# Sequence changes in a minibinder against a lantibiotic dehydratase C-terminal domain-containing protein

The target is a lantibiotic dehydratase C-terminal domain-containing protein from Bacillales.

Target sequence: MWRSYHIYTSNRKMFLQILDNLQNEYYNSKFFFVQYVDPIGFHFRLRVQSVEQQNIELKINEYFGNIRILKKVYDPEYTLFMDSLPIYEEYSVELTKFLVSYRDIPPHSYIEDIIKMLLEHFRCNN

Starting binder sequence: MTKKEQLQVIKGATYLIIRPKSGDGEAQAFYDELMEEYEDDEEEQKALRKGLAIALEIMIEAIKRFKKELEEEQ

The predicted pose of the binder on its target:
């Protein structure tokens, strides 16, 4: 099952470095994150699926130190995804691996390729 | 799927492409409004959700391919 940790920091570089460490230490576990703003402030929502969840939680607290972390129930926007929720989670994990490796958003050429692939798919399969 | 429906699916998917900056809430809001527009058309709702599933599969393939290309370049 997925757990969600709301980590209240704006330090994206530090966050991605810690996530890189977690992925290397727990290579059989799945991680993804989203960024959000609520009344407390800007935060990363780190979502973790692992058989070692308790150990990972301890490492998260150790790595982030005094940074405020709230533990939350994983509540994906199920009405958007429905039966596609597993595919969305797979995409999220792959995107996170990319962002950790390159510490940056996907470049514009990636975005253009996706749009072209979508348009071609709908043109050919209409 | 009509051209209108295809563009609606693509617009929804673009929120997910940049998701670590923003996305899930905006994509959900977009699709909620879209499903309200087609409230009495269950077949249309199914087509749009299927389009989203296809878009997600394409996005997975694209990110894996692009990551591999970057690793091969340097």
């Amino acid at each position: 099952m997925w757990r969600s940790y709301h980590i209240y920091t704006s330090n994206r570089k530090m966050f991605l470095q810690i996530l890189d460490n977690l992925q290397n230490e727990y290579y059989n576990s799945k991680f993804f994150f989203v960024q959000y703003v609520d009344p407390i402030g800007f935060h990363f929502r780190l979502r973790v699926q692992s058989v070692e969840q308790q150990n990972i939680e301890l490492k998260i607290n150790e790595y982030f130190g005094n940074i405020r972390i709230l533990k939350k129930v994983y509540d994906p926007e199920y009405t958007l995804f429905m039966d596609s929720l597993p595919i969305y989670e797979e995409y999220s994990v792959e995107l996170t691996k990319f962002l950790v490796s390159y510490r940056d958003i996907p470049p514009h050429s990636y975005i253009e390729d996706i749009i072209k692939m979508l348009l071609e798919h709908f043109r050919c399969n209409n | 799927m009509t051209k209108k429906e295809q563009l609606q699916v693509i617009k929804g998917a673009t929120y997910l492409i940049i998701r670590p900056k923003s996305g899930d809430g905006e994509a959900q809001a977009f699709y909620d409004e879209l499903m309200e527009e087609y409230e009495d058309d269950e077949e249309e709702q199914k087509a749009l959700r299927k389009g989203l599933a296809i878009a997600l599969e394409i996005m997975i393939e694209a990110i894996k391919r692009f990551k591999k290309e970057l690793e091969e370049e340097q």

All structures and outcomes described here are computational predictions, not measurements.

## The first helix and its neighbours

Trial 1 changes the binder's isoleucine 17 to valine, lysine 64 to isoleucine and glutamate 71 to methionine, and the modelled interface deteriorates sharply. In the parent sequence, Ile17 lies against the target's Ile111 and Ile114, Lys64 meets target Glu94, and Glu71 grazes target Tyr102. Lost hydrophobic bulk or charge complementarity could matter, but the variant cannot be placed reliably enough to tell.

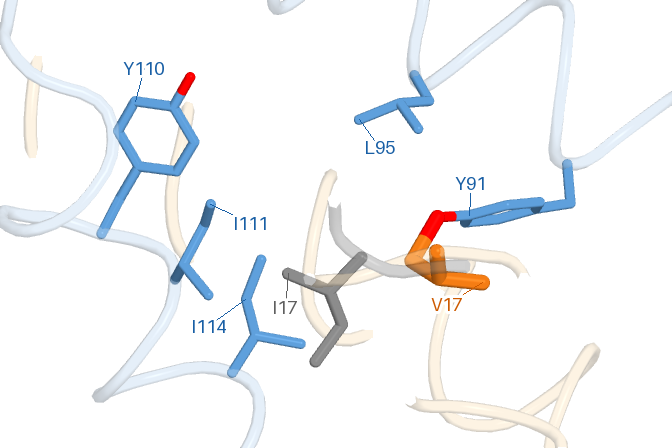
Isoleucine 17 to valine, with the old side chain gray, the new one orange and target residues, including Ile111 and Ile114, blue. Each close-up shows one of several predicted models, with close polar atoms joined by dashes; a bond that most other predictions lack is treated as absent in the text.

In trial 2, changing isoleucine 10 to phenylalanine and glutamine 28 to arginine is predicted to diminish binding greatly. Ile10 touches the target's Leu118, Leu119 and Phe122, whereas the rigid ring reaches only Phe122. Arg28 forms a salt bridge with target Glu77 but gives up target Leu80 and a hydrogen bond to Thr79. The new ion pair apparently cannot offset these losses.

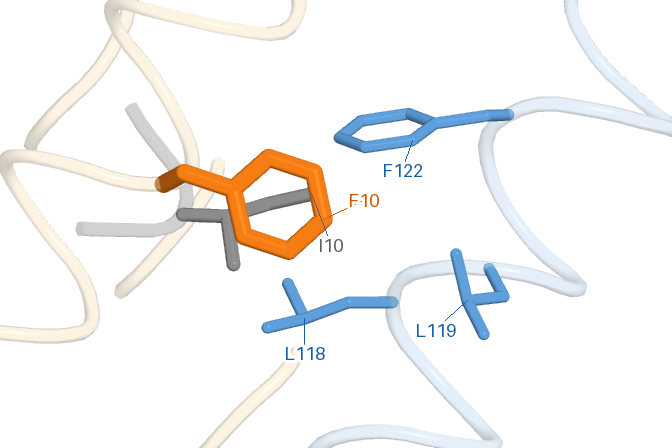
Isoleucine 10 to phenylalanine beside target Leu118, Leu119 and Phe122.

Trial 3 changes leucine 16 to proline and proline 20 to isoleucine, and predicted affinity increases. The binder shifts: Pro16 leaves target Phe81 to rest on Tyr91, keeping its backbone hydrogen bond to that residue. Position 20 retains target Leu95 and exchanges Phe33, Gln35 and Leu99 for Ile111, while binder Tyr15 gains the target's Phe81 and Tyr88. Moving a helix-disrupting proline may seat this segment better. Both changes enter the parent sequence.

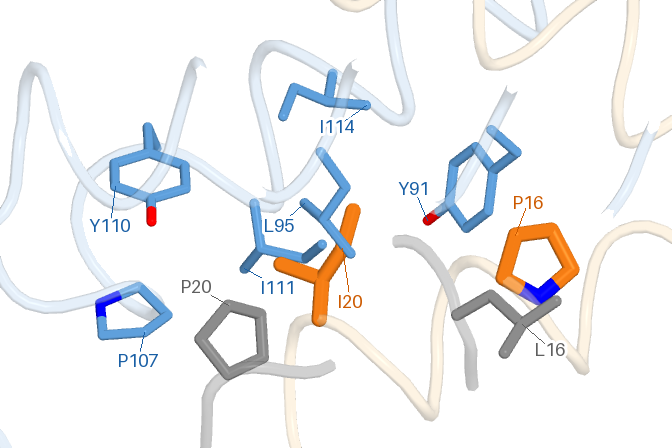
Leucine 16 to proline and proline 20 to isoleucine near target Tyr91, Leu95 and Ile111, with the old binder laid onto the new pose.

Trial 4 returns proline 16 to leucine and changes leucine 70 to alanine; predicted affinity decreases steeply. Leu16 still touches target Tyr91 but lacks the hydrogen bond, and binder Arg19 moves from the target's Ser92 and Leu95 to Tyr88. Ala70 keeps target Tyr102 with a smaller side chain. The result fits a useful role for the proline, although the truncation may also contribute.

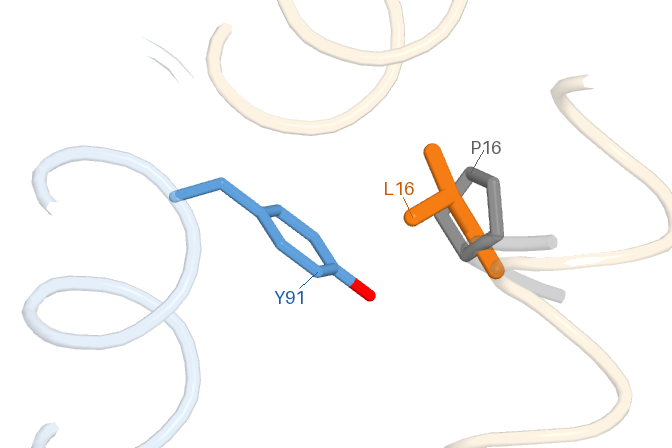
Proline 16 to leucine against target Tyr91.

## The surface around target Tyr88 and Tyr91

With leucine 56 to tryptophan and alanine 62 to isoleucine in trial 5, the modelled interface deteriorates. Trp56 adds the target's Phe81 and Ser84 to Ile87, Tyr88 and Tyr91, and Ile62 reaches target Leu118 as well as Met117. However, the binder's Tyr15, Leu52 and Ile58 lose target Tyr88, Phe81 and Leu118, respectively. The larger residues seem to displace their neighbours.

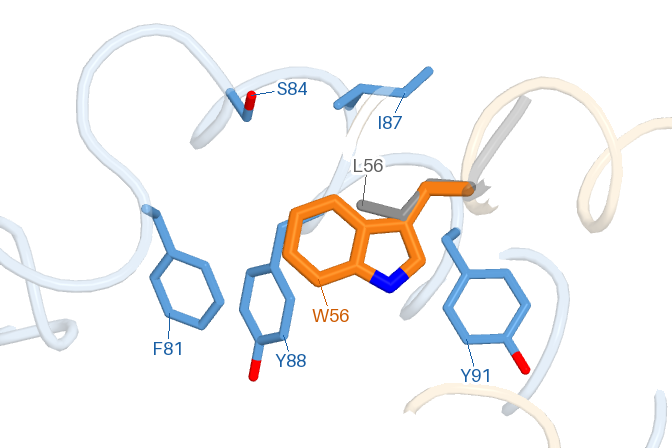
Leucine 56 to tryptophan among target Phe81, Ile87, Tyr88 and Tyr91.

Trial 6, arginine 19 to tryptophan with leucine 70 to methionine, is predicted to diminish binding substantially. Trp19 spreads over the target's Val34, Tyr88 and Tyr91 but forfeits arginine's hydrogen bond to target Ser92. Met70 stays on target Tyr102. The polar interaction may be worth more than the added aromatic surface.

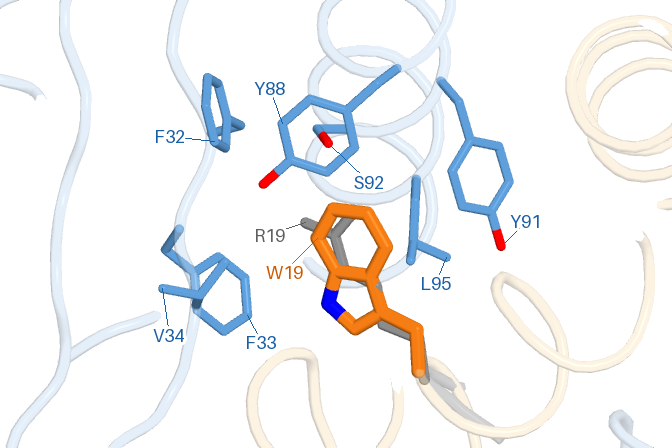
Arginine 19 to tryptophan near target Val34, Tyr88, Tyr91 and Ser92.

Trial 7 changes arginine 19 to asparagine and glutamate 71 to tryptophan, and predicted affinity decreases. The short amide touches target Tyr91 but misses Ser92 and Leu95, while Trp71 finds no lasting partner. Position 19 probably needs reach as well as polarity.

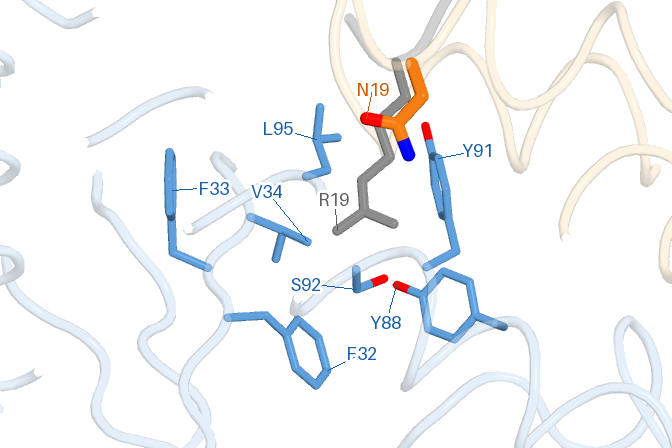
Arginine 19 to asparagine near target Tyr91, Ser92 and Leu95.

## The flanks of the interface

Trial 8 combines tyrosine 31 to valine, alanine 53 to serine and lysine 67 to tyrosine, and the modelled interface deteriorates. Val31 keeps target Leu80, and Ser53 remains marginal. Tyr67 hydrogen-bonds to the target backbone at Lys97 and Phe98 but leaves Tyr102. Losing the charge at 67 or the ring at 31 could be costly, but the contacts do not settle it.

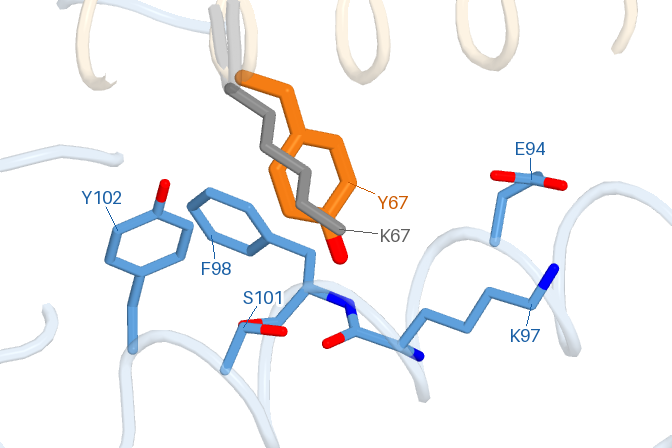
Lysine 67 to tyrosine beside target Lys97, Phe98 and Tyr102.

In trial 9, alanine 13 to glycine and glutamine 28 to asparagine bring a large decrease in predicted affinity. The parent's Ala13 brushes target Leu118, and Gln28 hydrogen-bonds to target Glu77. The variant has no dependable binding geometry. Glycine may loosen the first helix, and asparagine may be too short to keep the bond.

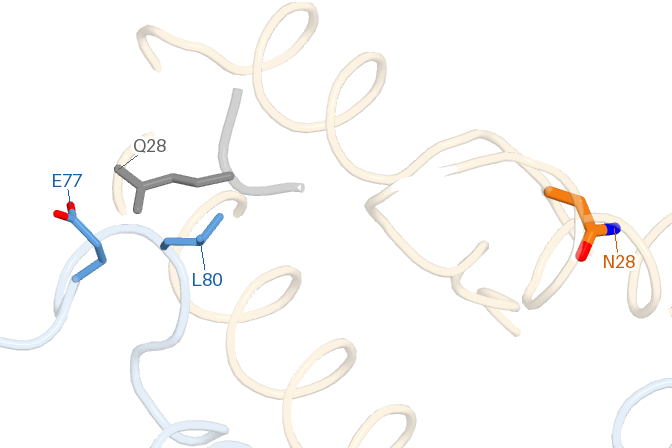
Glutamine 28 to asparagine near target Glu77 and Leu80, with the variant laid onto the earlier pose.

Trial 10 changes isoleucine 17 to threonine, arginine 49 to glutamate and isoleucine 60 to threonine. The modelled interface deteriorates severely, and the binder's placement becomes uncertain. In the parent, Ile17 meets target Ile115, Ile60 covers target Ile87, Glu90 and Tyr91, and Arg49 lies on target Met82. The threonines plausibly weaken hydrophobic packing, while glutamate may be unwelcome near target Asp83.

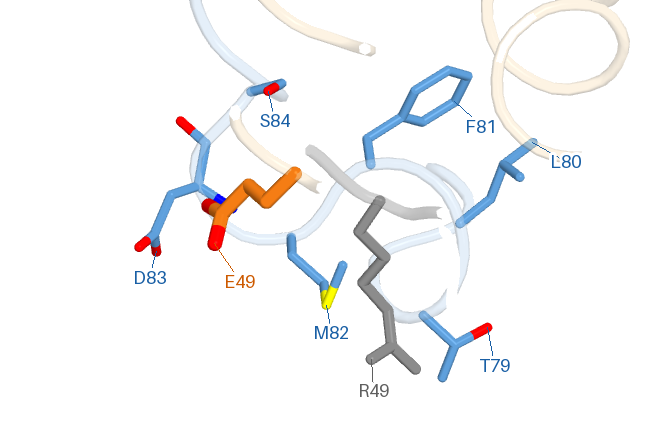
Arginine 49 to glutamate beside target Met82, Asp83 and Ser84.

Changing arginine 49 to glutamine and isoleucine 58 to threonine in trial 11 is predicted to diminish binding markedly. Gln49 bonds to the backbone of target Leu80, surrendering the Met82 contact and a backbone hydrogen bond to target Ser84. Thr58 keeps the target's Leu118 and His121 and adds a hydrogen bond to the latter. These bonds apparently fail to compensate, perhaps because binder Ile10 also loses target Phe122 and binder Ile60 loses target Ile87.

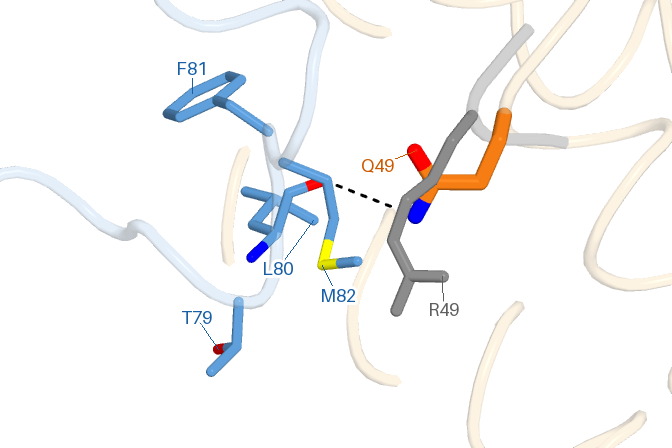
Arginine 49 to glutamine beside target Leu80, Phe81 and Met82.

## The region around target Leu95, Phe98 and Ile111

Trial 12 changes isoleucine 20 to glutamine and leucine 52 to tyrosine, and predicted affinity decreases sharply. Gln20 hydrogen-bonds to target Tyr110 but leaves Leu95, and binder Pro16 loses its bond to target Tyr91. Tyr52 preserves the contact with target Phe81. An amide is costly to desolvate and probably suits the hydrophobic surroundings of position 20 poorly.

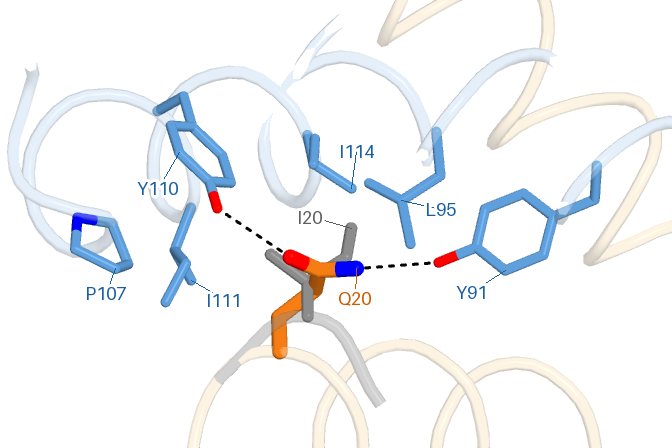
Isoleucine 20 to glutamine among target Leu95, Tyr110 and Ile111.

With isoleucine 17 to methionine and isoleucine 20 to tyrosine in trial 13, the modelled interface deteriorates greatly. Met17 retains target Ile115, while Tyr20 adds the target's Phe98 and Pro107, hydrogen-bonding to the latter's backbone. These gains do not explain the result, though the ring may be too bulky.

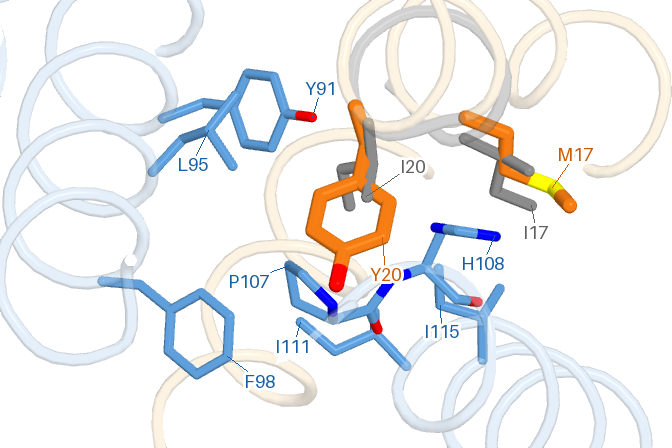
Isoleucine 20 to tyrosine and isoleucine 17 to methionine near target Phe98, Pro107, Ile111 and Ile115.

Trial 14, methionine 59 to isoleucine with lysine 67 to arginine, is predicted to boost binding. Ile59 keeps target Ile114 but releases Tyr91. Arg67 moves from the target's Phe98 and Tyr102 to Ser101 and the similarly charged Lys97, which offers no obvious advantage. The benefit may be indirect, since the binder's Met1, Arg19 and Ile63 gain target Phe122, Tyr91 and Glu94, respectively. The parent sequence takes on both changes.

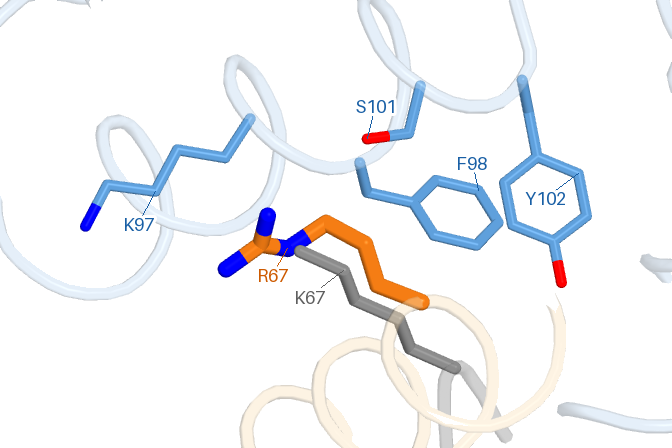
Lysine 67 to arginine beside target Lys97, Phe98, Ser101 and Tyr102.

Trial 15 changes isoleucine 20 to glutamine and isoleucine 60 to asparagine; predicted affinity decreases drastically. No trustworthy arrangement of the complex emerges. The parent's isoleucines cover the target's Leu95 and Ile111 from position 20, and Ile87, Glu90 and Tyr91 from position 60, so the amides probably weaken the hydrophobic anchoring of the first and third helices together.

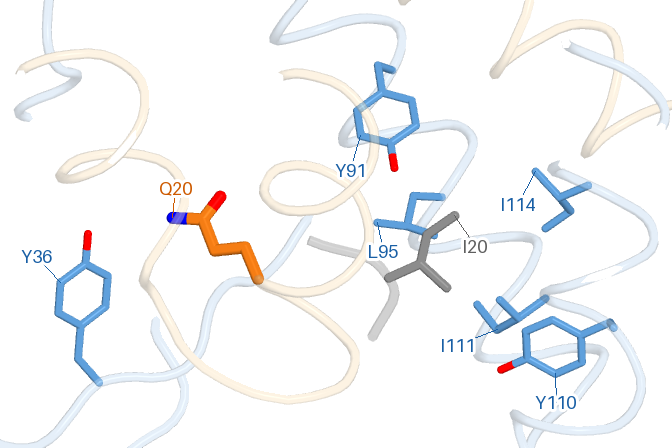
Isoleucine 20 to glutamine near target Leu95 and Ile111, with the variant laid onto the earlier pose.

In trial 16, isoleucine 20 to phenylalanine accompanies isoleucine 63 to leucine, and the modelled interface deteriorates. Leu63 keeps the same partners. Phe20 extends to the target's Phe98, Tyr110 and Ile114, but binder Phe66 loses target Tyr102 and Met117. As with tyrosine, a ring at position 20 may crowd the site.

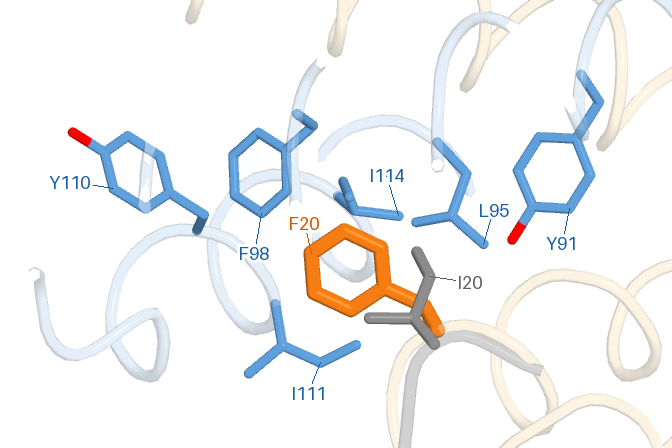
Isoleucine 20 to phenylalanine among target Leu95, Phe98, Tyr110 and Ile114.

## The third helix and the target's aromatic residues

Trial 17 changes tyrosine 15 to leucine and leucine 56 to phenylalanine, a pairing predicted to diminish binding. Leu15 withdraws from the target's Phe81 and Tyr88, which Phe56 now touches instead. Binder Arg49 also loses its bond to target Ser84, and binder Ile63 loses target Tyr91. A ring at 56 seems an inadequate substitute for the one at 15.

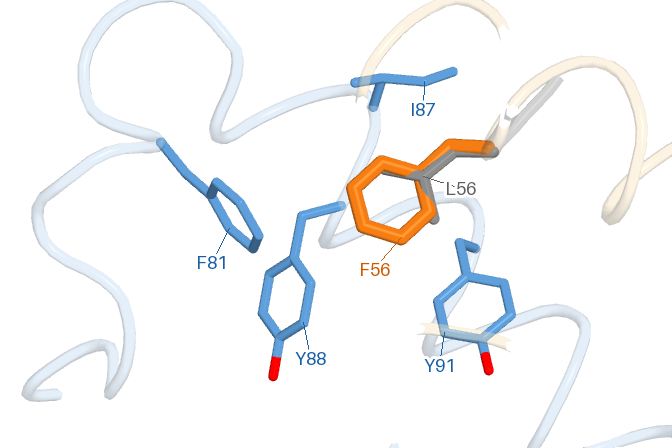
Leucine 56 to phenylalanine among target Phe81, Ile87, Tyr88 and Tyr91.

Trial 18 combines glutamine 28 to lysine, isoleucine 63 to phenylalanine and phenylalanine 66 to methionine, and the modelled interface improves. Each position keeps its partners and extends its reach: Lys28 to target Tyr88, Phe63 to target Ile114 and Met66 to target Tyr110. Binder Ile20 also gains target Ile114, although binder Arg65 loses target Met117. Flexible methionine may make room for the new ring, but the contributions cannot be separated. All three changes are kept.

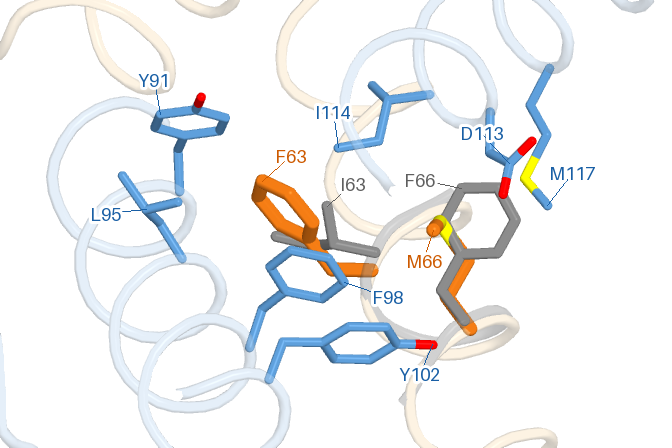
Phenylalanine 66 to methionine and isoleucine 63 to phenylalanine near target Tyr91, Phe98, Tyr102 and Ile114.

## The interface as a whole

The best design carries the changes from trials 3, 14 and 18, and its predicted affinity is far higher than that of the starting binder.

Final binder sequence: MTKKEQLQVIKGATYPIIRIKSGDGEAKAFYDELMEEYEDDEEEQKALRKGLAIALEIIIEAFKRMRKELEEEQ

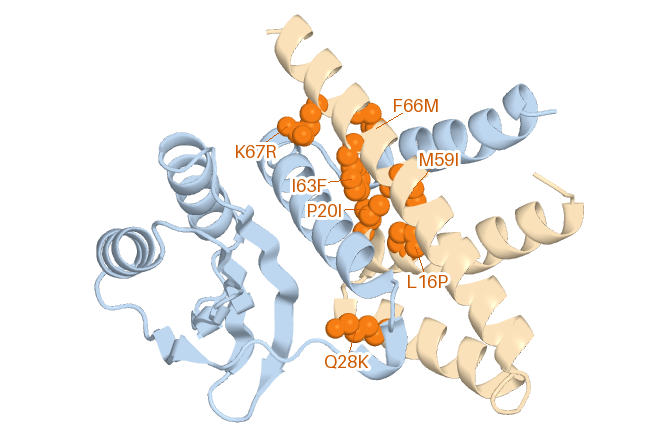
The final complex, with the target pale blue, the binder pale orange and side chains that differ from the start as orange spheres.

The predictions favor a largely hydrophobic face against the target's helices. The binder's Leu56 and Ile60 cover target Ile87 and Tyr91, while its Ile20, Ile59, Phe63 and Met66 converge on target Ile114. The preferred combination is a branched aliphatic residue at 20, a ring at 63 and a flexible nonpolar chain at 66. Binder Ile10 and Ile58 extend this face to the target's Leu118, His121 and Phe122.

Around that core, the favored binder has an aromatic residue at 15 for target Phe81 and Tyr88, proline at 16 against target Tyr91, and a long hydrogen-bond donor at 19 for target Ser92. It also keeps Arg49 beside target Met82, and Arg67, which in the final model forms a salt bridge with target Glu94.

The predictions disfavor polar replacements for the binder's isoleucines at 17, 20, 58 and 60, rings at 10, 19, 20 and 56, and glycine at 13. Because each was tested alongside other changes, these preferences remain inferences. Added contacts or hydrogen bonds are a poor guide by themselves, especially when neighbouring residues lose their packing in exchange.